# Designing a minibinder against a Paracoccus Lrp/AsnC ligand-binding domain

The site posed a problem of mixed chemistry: acidic side chains, a few basic ones, exposed tyrosines and open stretches of backbone all lay close together. A binder had to cover the nonpolar surface without stranding the polar groups beside it. The target was an Lrp/AsnC ligand binding domain-containing protein from Paracoccus, possibly just one domain of it, and the binder was a 94-residue minibinder. Both the structures and the binding outcomes were in silico predictions, not measurements.

Target sequence: MRPVFVQFHCAPGQTYAVADAIYDREVVSELYSTSGEFDLIAKVYIPEDEDIGRYLNENLFDIEGIVRTLTTMTFKAF

Starting binder: PPRRTRVAFVLDGSNEPYVVFLDADDTVTVDGVTIRFLFDPSDPERVTVTAAGVDVPATVLDRHEDAPAPRRSGRGARRLIRSIRAWAARRAAQ

In silico complex, binder last:
Amino acid sequence: MRPVFVQFHCAPGQTYAVADAIYDREVVSELYSTSGEFDLIAKVYIPEDEDIGRYLNENLFDIEGIVRTLTTMTFKAF
Amino acid sequence: PPRRTRVAFVLDGSNEPYVVFLDADDTVTVDGVTIRFLFDPSDPERVTVTAAGVDVPATVLDRHEDAPAPRRSGRGARRLIRSIRAWAARRAAQ
């Protein structure tokens, strides 16, 4: 099973509140604050037969304070 | 702050991943149900998940010791309990 990585850009002053909400969903295996264009990155395992976009929308993207996201799929683990 | 083991895993025969936060004794209790995780000391990818008298072998995807506890824990463990109960019910019906 391969993870996807989701980066979150959060509303000003909301990064830690968004991180707490993401963490409480108990669907991410790793979560970090980051420098650069985005504020957070999460590692998320998705059910094999699940639509990735639907899964993320239902579990993470309804959290208040998220401005935009970038989802990166993975293919090969080295 | 209380320390937890955050574990991501999949039950054998399933494609649905779970994320759960374990207490220091490798258990989590939610809604009066205790789930026990017995990690294989010789194989870091193997764990047995025990709840309600049912042992389910599982594959560890990620394991992070000393993770901070979530502020509102239990969502992952409740999903897991429902899946273990459904699994047990299907086996009893066969």

In the starting model, the binder's strands lay against target Tyr23, Ser29 and Tyr45, while a loop and the start of its helix followed target Asp24 through Glu26. Each variant was made from the best design so far, the baseline, and compared with it.

## Phe21Arg/Leu61Arg

The first variant was Phe21Arg/Leu61Arg, and the predicted verdict was a large loss. On the binder's strands, Phe21 had rested against target Tyr23 and Glu26, and Leu61 against target Met1 and Tyr45. With arginines there, no reliable complex emerged. Charge probably suited these packing sites poorly, although neither mutation was tried alone.

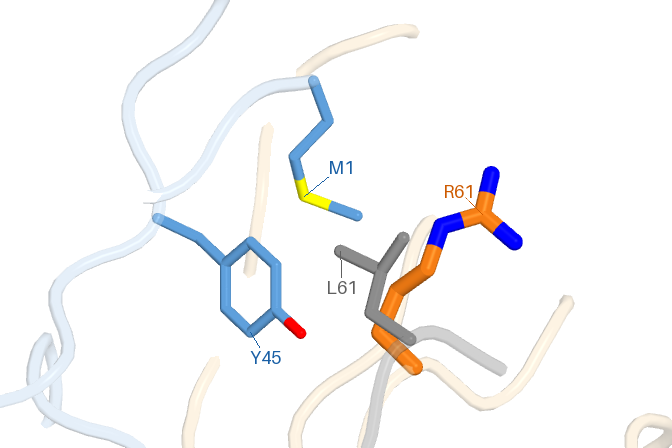
Leu61Arg beside target Met1 and Tyr45, with the old side chain in gray, the new one in orange and target residues in blue. Here and below, any dashes link polar atoms that lie close in one sampled model; some don't hold up in repeat predictions, and the text doesn't count them.

## Ala8Ile/Pro68Asp/Ala77Pro

Should the binder carry Ala8Ile/Pro68Asp/Ala77Pro, the model predicted, its affinity would fall sharply. Ala8 had touched target Tyr45, Pro68 had packed against target Tyr23 and hydrogen-bonded to it through the backbone, and helical Ala77 had only grazed target Glu26. The variant could not be placed with confidence. Losing the ring at 68 or putting proline into the helix could each have been responsible, as could the added bulk at 8.

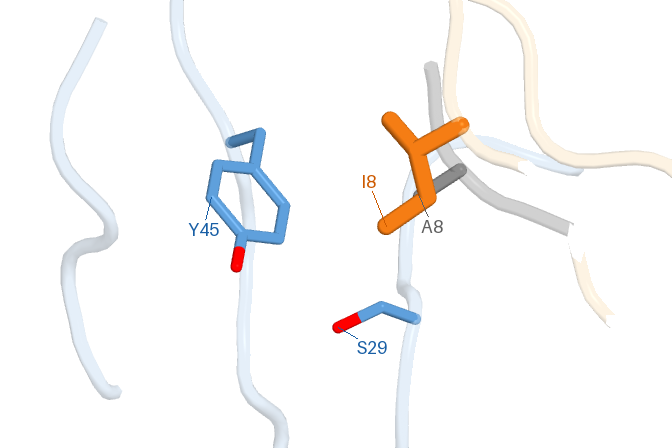
Ala8Ile with target Ser29 and Tyr45.

## Ala8Thr

With Ala8Thr, the binder was predicted to grip the target better. Threonine kept alanine's packing against target Tyr45 and added a hydrogen bond to target Ser29, while binder Leu61 lost touch with target Met1. A β-branched residue sits comfortably in a strand, and this one seemed to fill the space beside the serine and tyrosine more fully. The variant became the baseline.

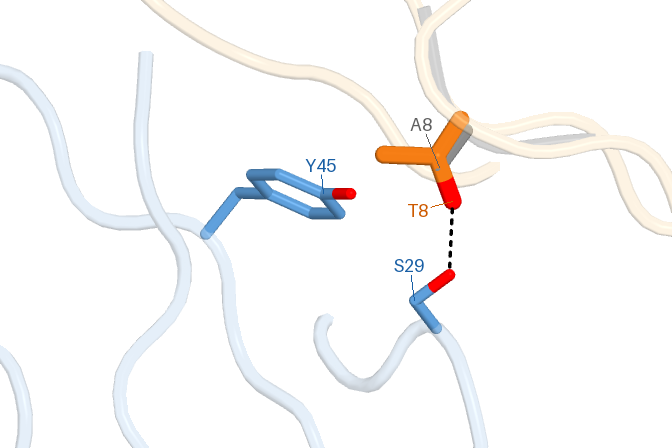
Ala8Thr with target Ser29 and Tyr45.

## Thr8Gly/Arg72Glu/Arg75Asn

Once the binder took on Thr8Gly/Arg72Glu/Arg75Asn, its predicted engagement was severely impaired. Glycine gave up threonine's contacts with target Ser29 and Tyr45. In the loop, Glu72 kept the backbone hydrogen bond to target Asp24 but set one carboxylate beside another. At the start of the helix, Asn75 traded arginine's hydrogen bonds to target Glu26 and Asn59 for one to the Asp24 backbone. Any of these could have contributed.

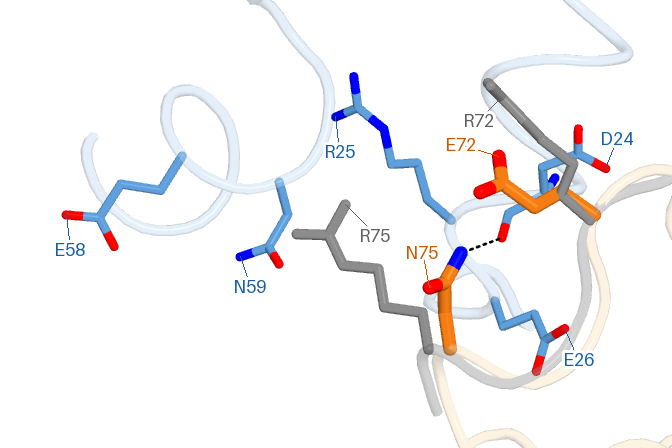
Arg75Asn and Arg72Glu with target Asp24, Arg25, Glu26, Glu58 and Asn59.

## Glu16Leu

Modeling suggested that, upon Glu16Leu, the binder lost affinity. The loop glutamate had scarcely reached target Pro47, whereas leucine packed against it. The contacts did not explain the loss, and the added nonpolar contact was not enough to improve the design.

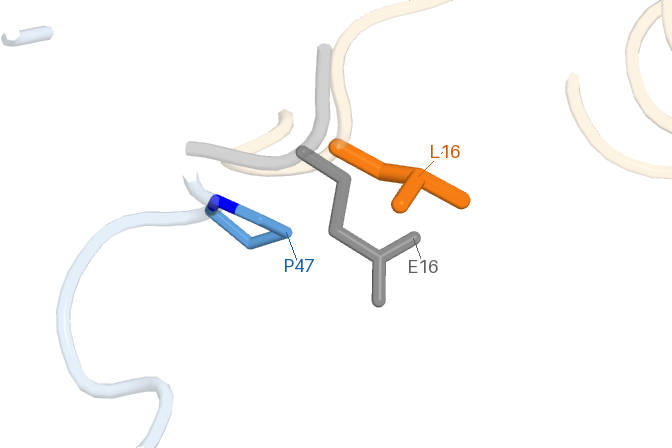
Glu16Leu beside target Pro47.

## Val19Arg/Arg71Asn

For Val19Arg/Arg71Asn, the computed verdict was a heavy loss. Val19, on the second strand, had nestled against target Glu26 and Val27, and loop residue Arg71 had formed a salt bridge with target Asp20. No dependable binding mode remained. Crowding a compact packing site and removing a charge pair were both plausible causes.

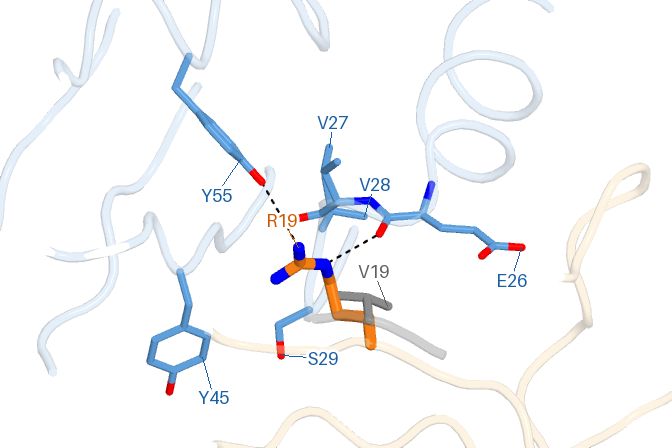
Val19Arg with target residues including Glu26, Val27 and Tyr45.

## Thr8Ile

If the binder carried Thr8Ile, its affinity was expected to hold steady. Isoleucine could not hydrogen-bond to target Ser29, but it packed against both that serine and Tyr45. Elsewhere, binder His64 and Ser73 gained hydrogen bonds to target Ser29 and Glu26, respectively. Branched bulk may therefore have mattered as much as the hydroxyl, and Ala8Ile looked an unlikely sole cause of the earlier triple mutant's collapse. Threonine stayed in the baseline.

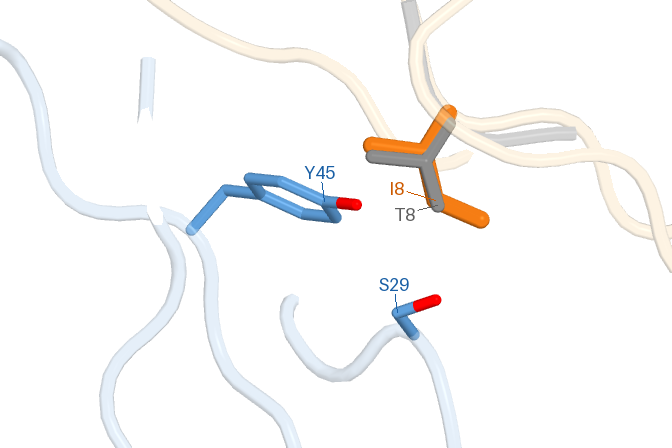
Thr8Ile with target Ser29 and Tyr45.

## Gly74His

With Gly74His, the modeled grip on the target was weaker. The backbone hydrogen bond to target Glu26 survived, but the imidazole found no partner, and binder Arg71 stopped packing against target Asp20. Glycine may have allowed a loop conformation that a larger residue disturbed.

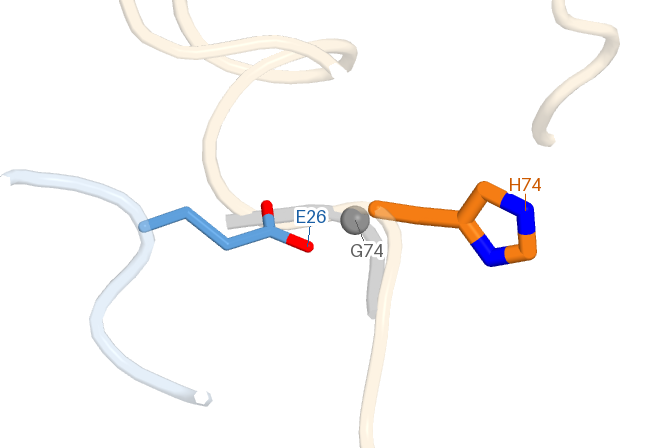
Gly74His beside target Glu26.

## Tyr18His/Ala52Leu

When the binder took on Tyr18His/Ala52Leu, its predicted engagement was enhanced. Neither position, 18 in the second strand or 52 in a loop, made lasting contact with the target before or after. Elsewhere, binder Arg79 gained hydrogen bonds to the backbone of target Arg25 and Glu26, and binder Arg6 packed against target Tyr23, while binder Arg75 let go of target Asn59. The benefit was presumably indirect and could not be assigned to either mutation. Both were carried forward.

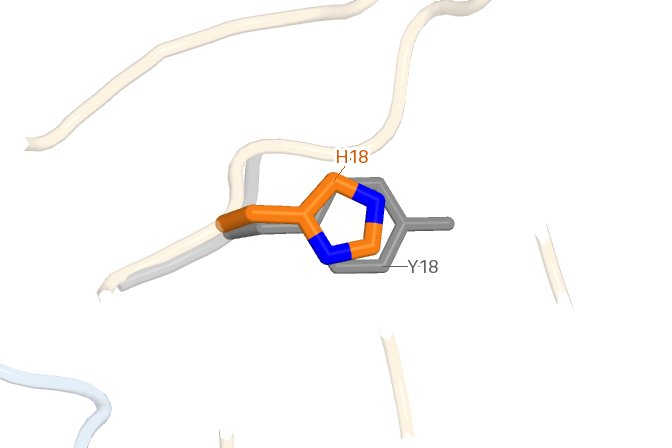
Tyr18His, with no target residue near enough to be drawn.

## Asn15Leu/Val19Ile

Modeling indicated that, upon Asn15Leu/Val19Ile, the binder retained its affinity. Loop residue Asn15 had only skimmed the target in the baseline, whereas leucine packed against target Glu48 and Asp49 and made a main-chain hydrogen bond with Glu48. Ile19 kept valine's contacts with target Glu26 and Val27 and also reached Val28. The extra contacts brought no net gain, and the pair was not kept.

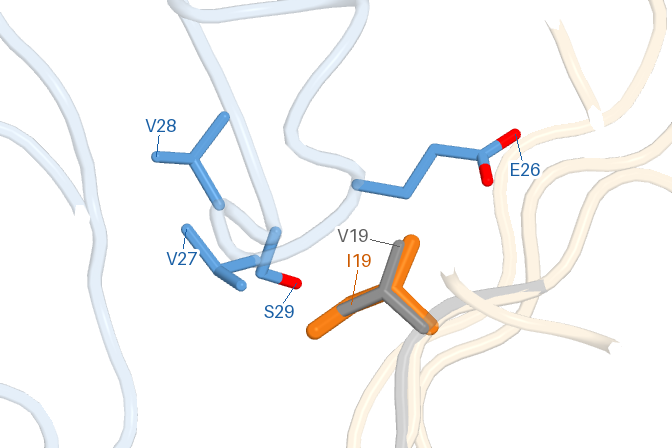
Val19Ile with target Glu26, Val27, Val28 and Ser29.

## Gly76Asp

Gly76Asp drew a predicted verdict of a large loss. This helical position still hydrogen-bonded to target Glu26 through its backbone, but now brought its own carboxylate to that acidic neighborhood. Binder Arg72 lost its hydrogen bond to target Asp24, and binder Arg79 lost its hold on the backbone of target Arg25 and Glu26. New bonds from binder His64 and Arg75 did not compensate. Bulk, charge or both probably unsettled a close backbone approach.

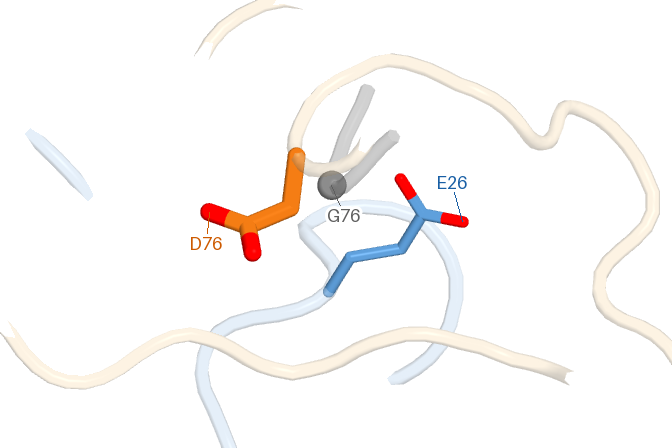
Gly76Asp beside target Glu26.

## Pro1Ser/Leu38Arg/Ala67Met

Were the binder to carry Pro1Ser/Leu38Arg/Ala67Met, its affinity was predicted to rise. Position 1, at the terminus, and position 38, in the fourth strand, had no stable target contact, and Met67 only brushed target Tyr23, as alanine had. Binder His64 gained a hydrogen bond to target Glu30 and binder Pro70 packed against target Glu26, while binder Arg6 lost Tyr23. These shifts did not reveal which mutation helped. All three entered the baseline.

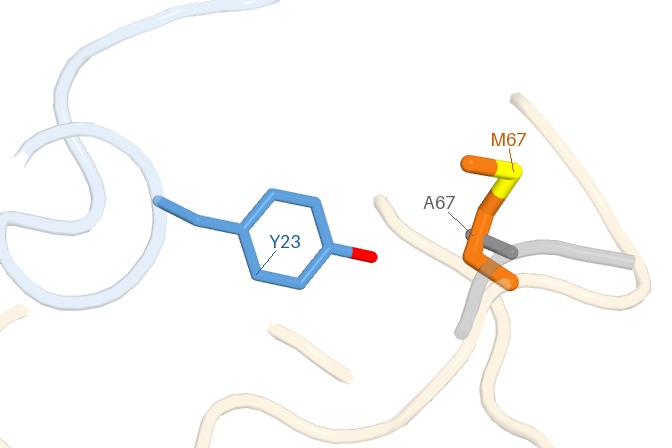
Ala67Met beside target Tyr23.

## Asn15Asp

With Asn15Asp, the binder was computed to grip about as well as before. Asparagine had made only glancing contact with target Met1, Pro47 and Asp49. Aspartate put a like charge near target Asp49 at no evident cost, perhaps because this loop lay at the rim, where water could screen it. The baseline kept asparagine.

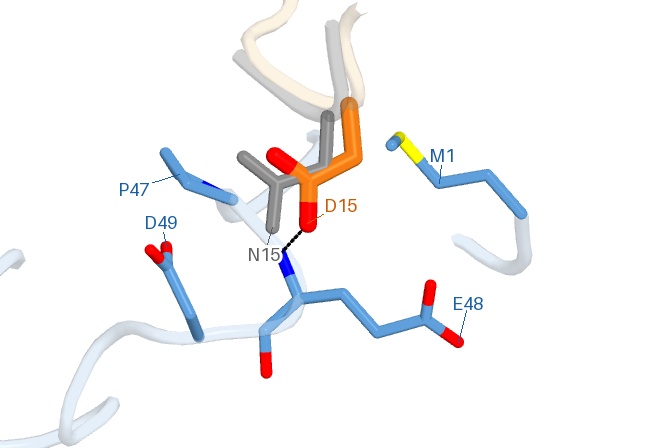
Asn15Asp with target Met1, Pro47, Glu48 and Asp49.

## His64Glu

After the binder took on His64Glu, its predicted engagement was impaired. From the sixth strand, histidine had packed against target Glu30 and hydrogen-bonded to it. Glutamate made no lasting contact, and binder Thr8 also lost its bond to target Ser29, though binder Met67 settled against target Tyr23. Replacing a hydrogen-bond donor with an acid opposite another acid was the likely problem.

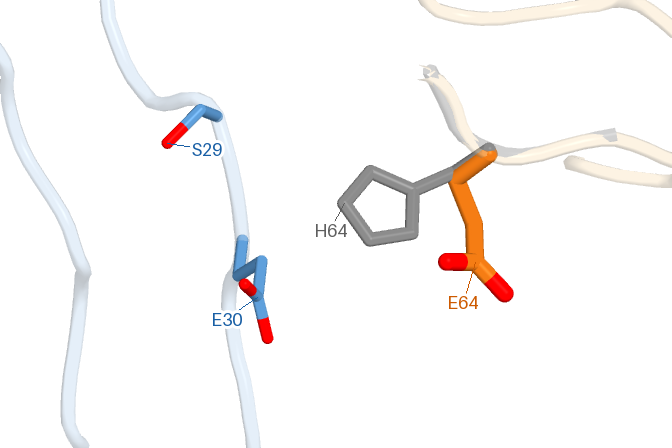
His64Glu with target Ser29 and Glu30.

## Thr8Ala/Arg38Glu/Met67Ala

The model suggested that, upon Thr8Ala/Arg38Glu/Met67Ala, the binder lost affinity. Ala8 still touched target Tyr45 but lacked the hydrogen bond to target Ser29. Position 38 remained out of contact, position 67 still only grazed target Tyr23, and binder Arg6 regained a hydrogen bond to that tyrosine. The loss fitted the earlier advantage of threonine over alanine, although the other mutations may have shared in it.

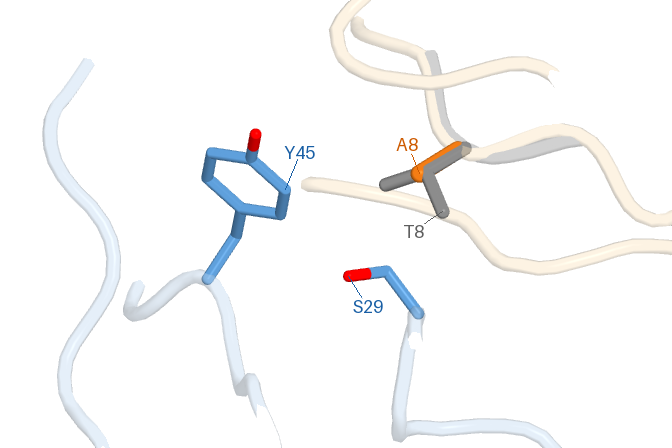
Thr8Ala with target Ser29 and Tyr45.

## Ala88Leu

For Ala88Leu, the predicted verdict was neutral. The position lay far along the binder's helix, and neither residue engaged the target. Both favor helices, which may explain the indifference. The mutation was not retained.

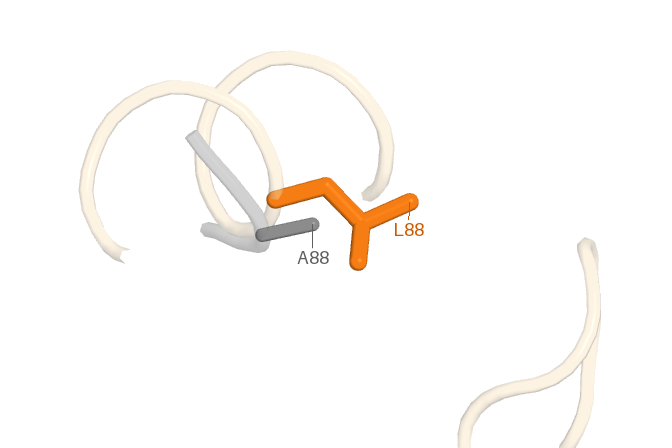
Ala88Leu, with no target residue near enough to be drawn.

## Asp62Lys

Should the binder carry Asp62Lys, the prediction ran, its affinity would fall steeply. From the sixth strand, Asp62 had hydrogen-bonded to target Ser29 and Tyr45 and formed a salt bridge with target Lys43, despite lying near target Glu30. With lysine, the model found no convincing complex. The reversal probably dismantled that network and set positive charge against Lys43, outweighing any attraction to Glu30.

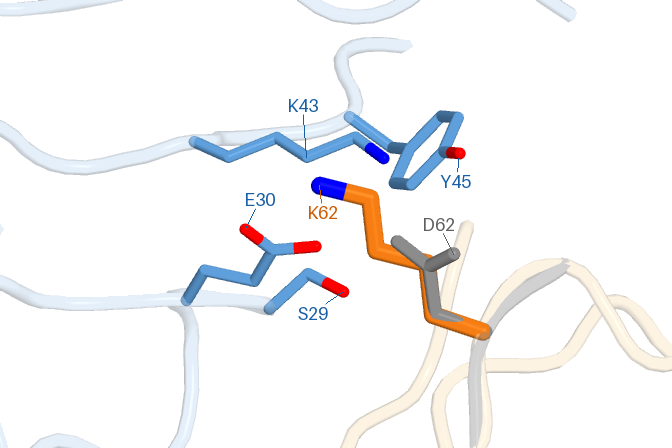
Asp62Lys, laid onto the earlier design's pose, with target Ser29, Glu30, Lys43 and Tyr45.

## What this target wants from a binder

The best design carried Pro1Ser/Ala8Thr/Tyr18His/Leu38Arg/Ala52Leu/Ala67Met. It was predicted to bind far better than the starting design, with a confidently modeled interface.

Final binder: SPRRTRVTFVLDGSNEPHVVFLDADDTVTVDGVTIRFRFDPSDPERVTVTALGVDVPATVLDRHEDMPAPRRSGRGARRLIRSIRAWAARRAAQ

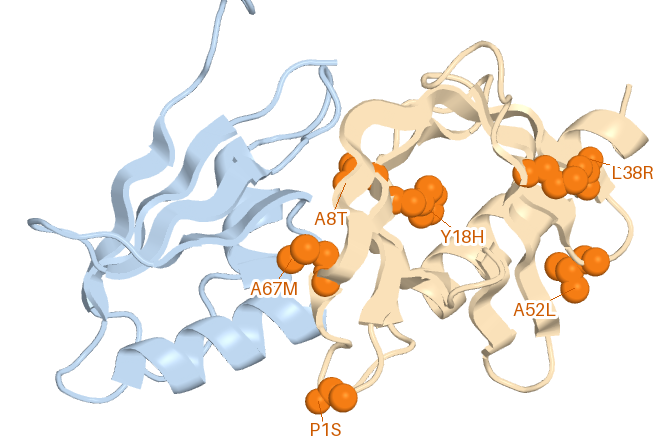
The whole final complex, with the target in pale blue, the binder in pale orange and side chains that differ from the start as orange spheres.

Around target Ser29, Glu30, Lys43 and Tyr45, the predictions favored an aspartate at binder position 62, a hydrogen-bonding histidine at 64 and a β-branched residue at 8, where threonine and isoleucine served about equally. Along target Asp24 through Glu26, they favored glycines at binder positions 74 and 76, whose backbones met Glu26. Binder Arg71, Arg75 and Arg79 also lined this stretch, though their separate contributions were not tested.

Nonpolar packing came from binder Val19, Phe21 and Pro68 around target Tyr23, Glu26 and Val27, and from binder Pro17 and Leu61 against target Tyr45. Variants that put charge at 19, 21, 61 or 68 fared far worse, though always in company with other mutations.

The predictions argued against lysine at binder position 62, an acid at 64 or 76, histidine at 74 and leucine at 16, while positions 15 and 88 were tolerant. Extra contacts did not reliably help, and some gains came from positions with little or no target contact, so the binder's framework appeared to matter alongside its interface.